Sequence changes in a nanobody against a bacterial cytoplasmic protein

The starting design is a nanobody modelled against a cytoplasmic protein from bacteria; the target sequence may be one domain of a longer protein. Every structure and outcome described here is computed, not measured in a laboratory, so whether any of these designs really binds is unknown. Residues are numbered sequentially along each chain, not by an antibody scheme.

Target sequence: MKGPWTSSGVETFKVVVGTGVIKLFIPECRSLKEKRAVIRRVISRVRHGFNVSMAEVGENDAWKRCTLGFAIVGNDRGHIDATMNAVMKCVDSLRLADIIDAKMEMINLSVIGGDQYLQEGKFDES

Starting nanobody sequence: QVQLQESGGGLVQAGGSLRLSCAKSGRGSWVLGMGWFRQAPGKEREFVAAINFSGGRTNYADSVKGRFTILRDKGMNTAYLQMNSLEPEDTAVYYCAALVVLFGGGGPQVFWGQGTQVTVSS

The starting nanobody sits across a target helix (R77 to D92) and a neighbouring strand (D98 to M106). In CDR1, W30 lies against M88, K89, D92 and I99, and L32 against D101. In CDR2, the side chains of N52 and S54 hydrogen-bond to the backbone of I99, S54 also bonds to D92, and R57 forms a salt bridge with D98. Framework K74 pairs with D92. In CDR3, V101 packs on A102 and M104, F103 reaches D81, M84, N85 and M104, and G104, G105 and G106 make backbone hydrogen bonds with M104.

Trial 1 combines the mutations S54G, G104P and P108E. S54 bonds to D92 and I99, G104 pairs with the M104 backbone, and P108 lies lightly against D101 and A102. The variant is predicted to bind far worse than the starting design, which remains the running best. The model does not place the new residues reliably. One likely factor is that glycine has no side chain to replace the hydrogen bonds of S54, though the three mutations are not separated.

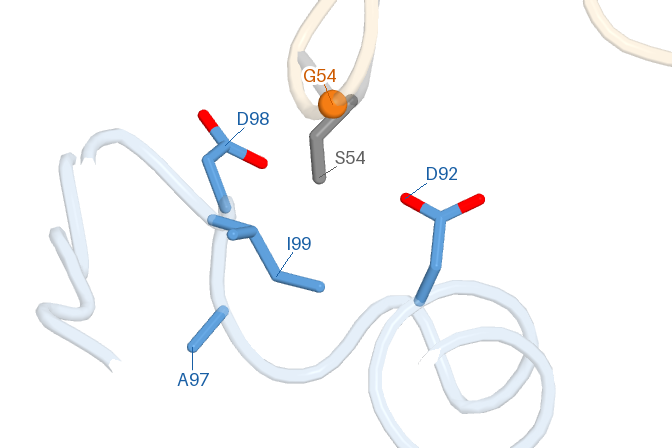
Close-up of S54G, with the old side chain gray, the new residue orange and target residues D92, A97, D98 and I99 blue, the variant being laid onto the earlier design's pose. Each close-up shows one of several predicted models, with close polar atoms joined by dashes; the text follows the consensus of the predictions, so the two can differ.

Trial 2 tests G28A, G104T and G106Y on the starting design. G28 sits near D81, while G104 and G106 both pair with the M104 backbone. The modelled interaction gets weaker, and the running best is unchanged. T104 keeps its backbone bond, but Y106 loses the one G106 made and only grazes K103; the K74 salt bridge with D92 also disappears. The added bulk at 106 may suit this close contact poorly.

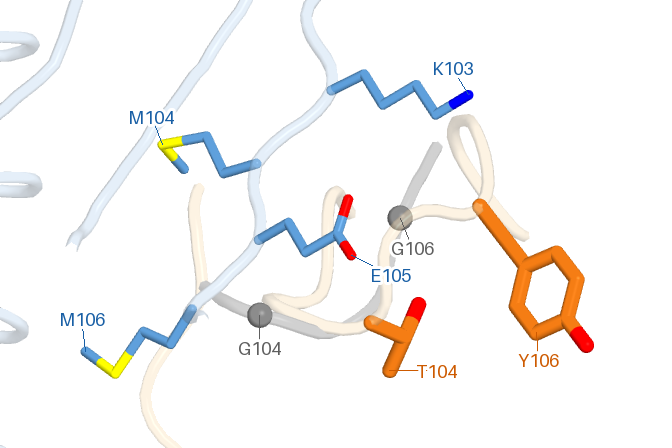
Close-up of G104T and G106Y beside target residues K103, M104, E105 and M106.

Trial 3 brings together G55Y, V101D and L102E. G55 lies near D98, V101 packs on A102 and M104, and L102 makes only slight contact with M104. By the score, this variant is far inferior to the starting design, which stays in place. None of the three new residues has a dependable modelled position. A plausible contributor is the negative charge of D101 where V101 made nonpolar contacts.

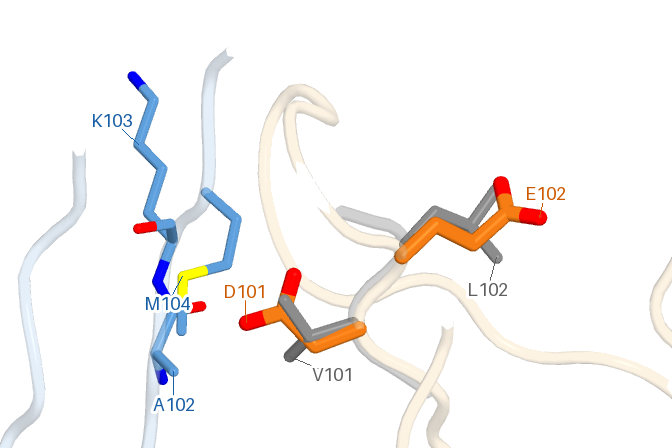
Close-up of V101D and L102E near target residues A102, K103 and M104, with the variant laid onto the earlier design's pose.

Trial 4 makes the mutations S29N, W30F and G107K. S29 touches N85 lightly, W30 packs on M88, K89, D92 and I99, and G107 skims A102 and K103. The set is computed to be unfavorable, and the starting design is kept. F30 holds M88 and I99 but loses K89 and D92, while N29 and K107 add little. The smaller ring of phenylalanine probably covers less of the helix.

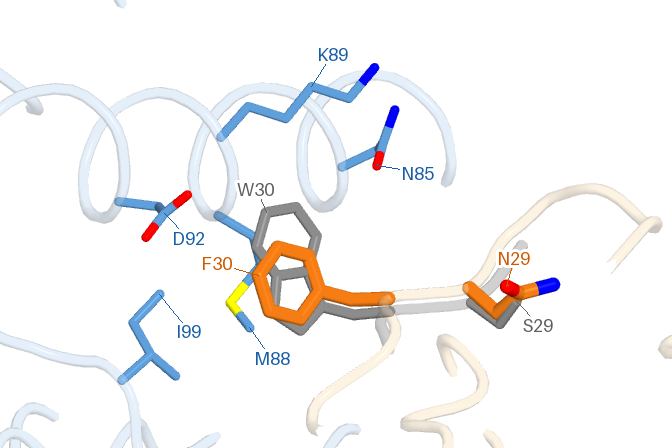
Close-up of W30F and S29N with target residues N85, M88, K89, D92 and I99.

Trial 5 tries G28R, F103L and G106R. G28 is close to D81, F103 packs on D81, M84, N85 and M104, and G106 pairs with the M104 backbone. The combination is predicted to destabilize the complex, so the starting design is still the running best. R28 gains a salt bridge with D81, but L103 gives up M84 and N85, R106 loses the backbone bond, and K74 releases D92. The added charge pair apparently does not make up for the other changes.

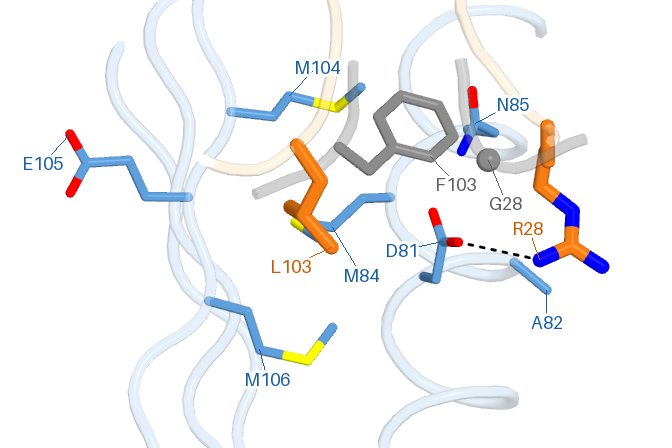
Close-up of F103L and G28R among target residues D81, A82, M84, N85, M104, E105 and M106.

Trial 6 introduces N52R, G55A and L102Y. N52 hydrogen-bonds to the backbone of I99, G55 sits beside D98, and L102 brushes M104. The variant is predicted to bind better than the starting design and becomes the running best. The R52 side chain now bonds to the backbone of I100, and A55 packs on D98, although the salt bridges of R57 and K74 are lost. Arginine's greater length may help it reach I100, but the gain cannot be assigned to one mutation.

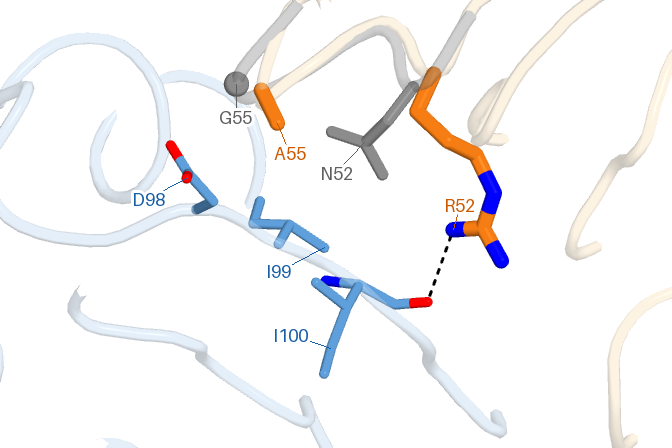
Close-up of N52R and G55A at target residues D98, I99 and I100.

Trial 7 makes one mutation, P108R, in the new running best. P108 has only light contact with D101 and A102. The change is superior by the score and is carried forward. R108 packs on D101 and forms a salt bridge with it, K74 regains D92, and F103 gains a backbone bond with E105; V101 loses M104, and G106 loses its backbone bond. The attraction between opposite charges at R108 and D101 is the likeliest reason.

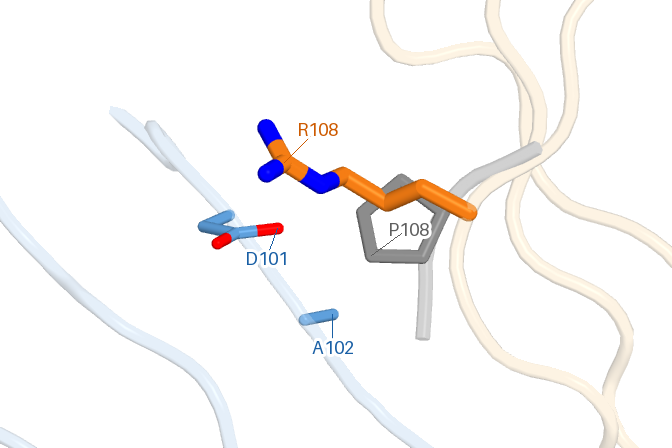
Close-up of P108R with target residues D101 and A102.

Trial 8 adds G28D, L32R and Y102W. G28 lies near D81, L32 packs on D101, and Y102 touches M104 only slightly. The modelled interaction becomes much weaker, and the P108R design remains the running best. The new residues cannot be placed with confidence. D28 would bring a second negative charge near D81, which may contribute, but the trial does not isolate it.

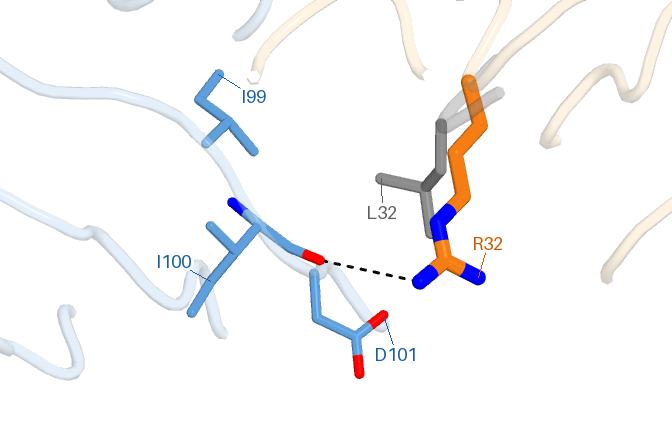
Close-up of L32R near target residues I99, I100 and D101.

Trial 9 tests F103Y alone. In the running best, F103 packs on M84, N85 and M104 and makes backbone hydrogen bonds with E105 and M106. The prediction is essentially unchanged, and F103 is retained. Y103 keeps the packing and adds a hydrogen bond to N85, but loses the backbone bond with M106. These changes may roughly offset each other.

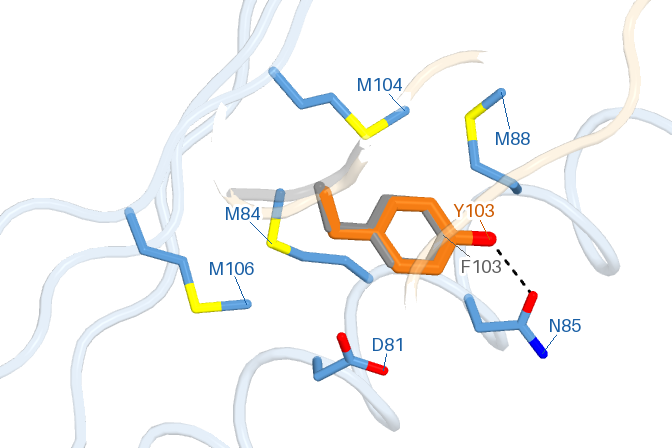
Close-up of F103Y surrounded by target residues D81, M84, N85, M88, M104 and M106.

Trial 10 applies L32F, A55F and V101K. L32 packs on D101, A55 on D98 and V101 on A102. Together the mutations are computed to be highly unfavorable, and the running best stays as it was. The model gives no reliable placement for the three replacements. Phenylalanine is much larger than alanine, so crowding at 55 is one possible cause.

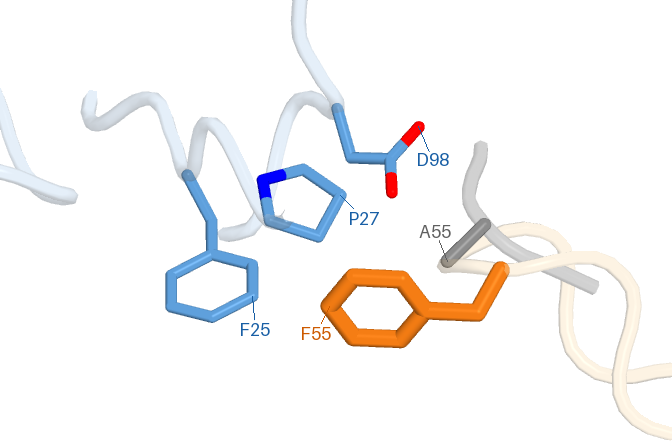
Close-up of A55F with target residues F25, P27 and D98.

Trial 11 pairs R27K and L32N with G104F. R27 lies near D81 and A82, L32 packs on D101, and G104 sits close to R77, M104, E105 and M106. The variant is predicted to destabilize the complex strongly and is not carried forward. Its new residues lack a trustworthy position. A large ring in place of glycine at 104 may be too bulky, though the other two changes could also matter.

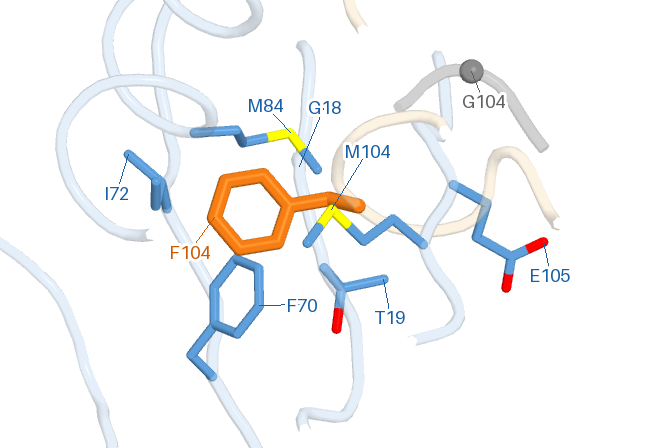
Close-up of G104F near target residues G18, T19, F70, I72, M84, M104 and E105, with the variant laid onto the earlier design's pose.

Trial 12 isolates F103L. F103 packs on M84, N85 and M104 and has backbone bonds with E105 and M106. This single mutation is predicted to bind far worse, leaving the running best unchanged. L103 still packs on N85 and M104, but M84 and both backbone bonds are lost. The loss of the aromatic ring is the probable cause.

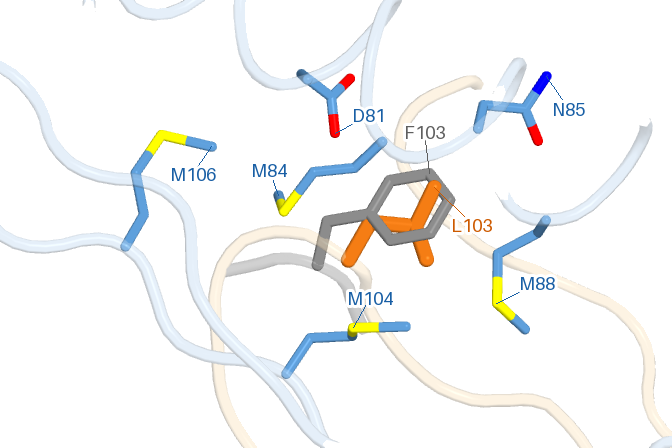
Close-up of F103L with target residues D81, M84, N85, M88, M104 and M106.

Trial 13 combines L32R, Y102M and G104L. L32 packs on D101, Y102 makes slight contact with M104, and G104 is close to R77, M104, E105 and M106. The variant is far inferior by the score, and the running best holds. The whole pose shifts: R32 bonds to the backbone of I100 while R52 loses its own bond there, and W30 leaves K89 and D92 for I99, D101 and A102. L104 packs on M104, E105 and M106, and its added bulk may help push the nanobody out of place.

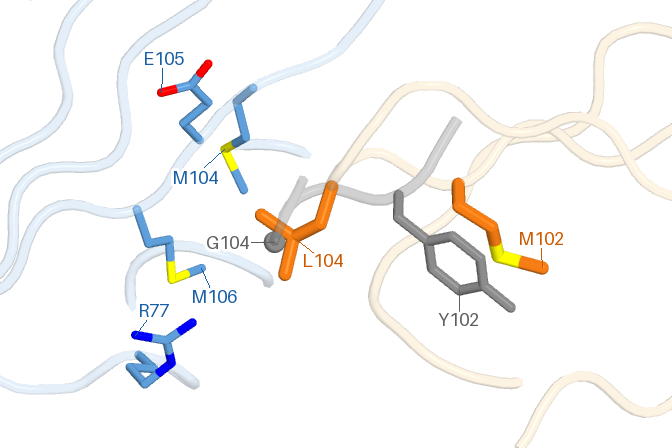
Close-up of G104L and Y102M beside target residues R77, M104, E105 and M106.

Trial 14 makes S54Q, F103P and G104P. S54 bonds to D92, R95 and I99, F103 packs on M84, N85 and M104, and G104 lies near the strand. The modelled interaction gets much weaker, so the running best does not change. The replacements have no well-defined placement. Proline removes the aromatic ring at 103, a likely but unisolated contributor.

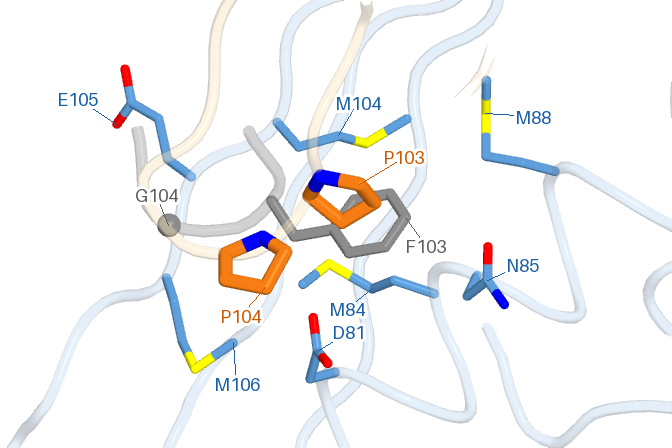
Close-up of F103P and G104P with target residues D81, M84, N85, M88, M104, E105 and M106.

Trial 15 joins Y102L, F103Y and G104S. Y102 grazes M104, F103 packs on M84, N85 and M104, and G104 sits near R77 and the strand. The set is predicted to stabilize the complex and becomes the running best. Y103 bonds to N85 while keeping its backbone bonds with E105 and M106, and V101 now packs on K103 and M104. L102 and S104 touch much what their predecessors did. Because F103Y alone changes little, the gain probably depends on the other mutations or on the combination.

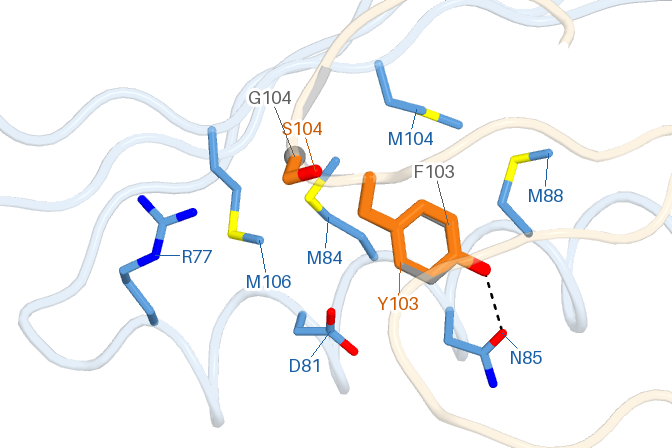
Close-up of F103Y and G104S among target residues R77, D81, M84, N85, M88, M104 and M106.

Trial 16 tests V110L. V110 has no lasting contact with the target. The outcome is about level with the running best, which is kept. L110 also stays clear of the target, while V101 loses K103 and Y103 loses its backbone bond with E105. The similar size and nonpolar character of the two side chains fit the small effect.

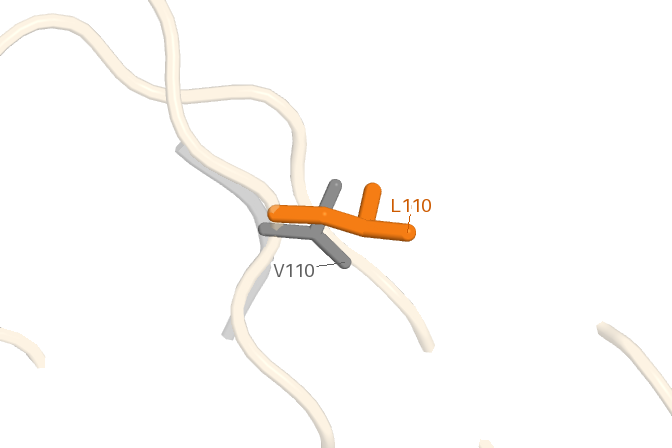
Close-up of V110L, where no target residue is close enough to be drawn.

The best design overall is the one from trial 15, predicted to bind far better than the start. It carries N52R, G55A, F103Y, G104S and P108R; position 102 is leucine again, as at the outset.

Final nanobody sequence: QVQLQESGGGLVQAGGSLRLSCAKSGRGSWVLGMGWFRQAPGKEREFVAAIRFSAGRTNYADSVKGRFTILRDKGMNTAYLQMNSLEPEDTAVYYCAALVVLYSGGGRQVFWGQGTQVTVSS

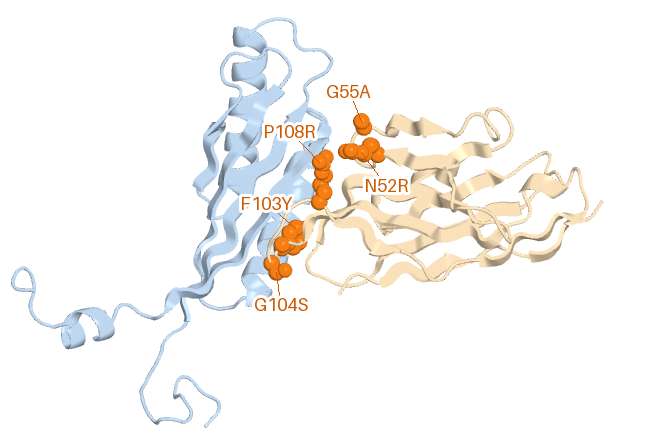
The whole final complex, with the target pale blue, the binder pale orange and the side chains that differ from the start shown as orange spheres.

The predictions favor a binder that spans the helix and strand and meets the target's acidic residues with positive charge. R108 on D101 is the clearest case, since it was tested alone; K74 with D92 and R27 with D81 fit the same pattern in the final model. R52, which bonds to the I100 backbone, and A55, which packs on D98, arrived together, so their separate value is unknown. Large aromatic residues at 55 appear only in variants predicted to be far worse.

Position 103 calls for an aromatic ring: phenylalanine and tyrosine score alike, while leucine alone is much worse. Tryptophan at 30, serine at 54, leucine at 32 and valine at 101 are best kept, though every replacement there was tested alongside others. The predictions also favor glycine or serine at 104 over bulkier residues or proline, and glycine at 106 over tyrosine or arginine, with the same caution. Position 102 touches the target too lightly for a firm rule. What to avoid, then, is bulk close to the strand, acidic side chains near the target's own acids, and the loss of the ring at 103.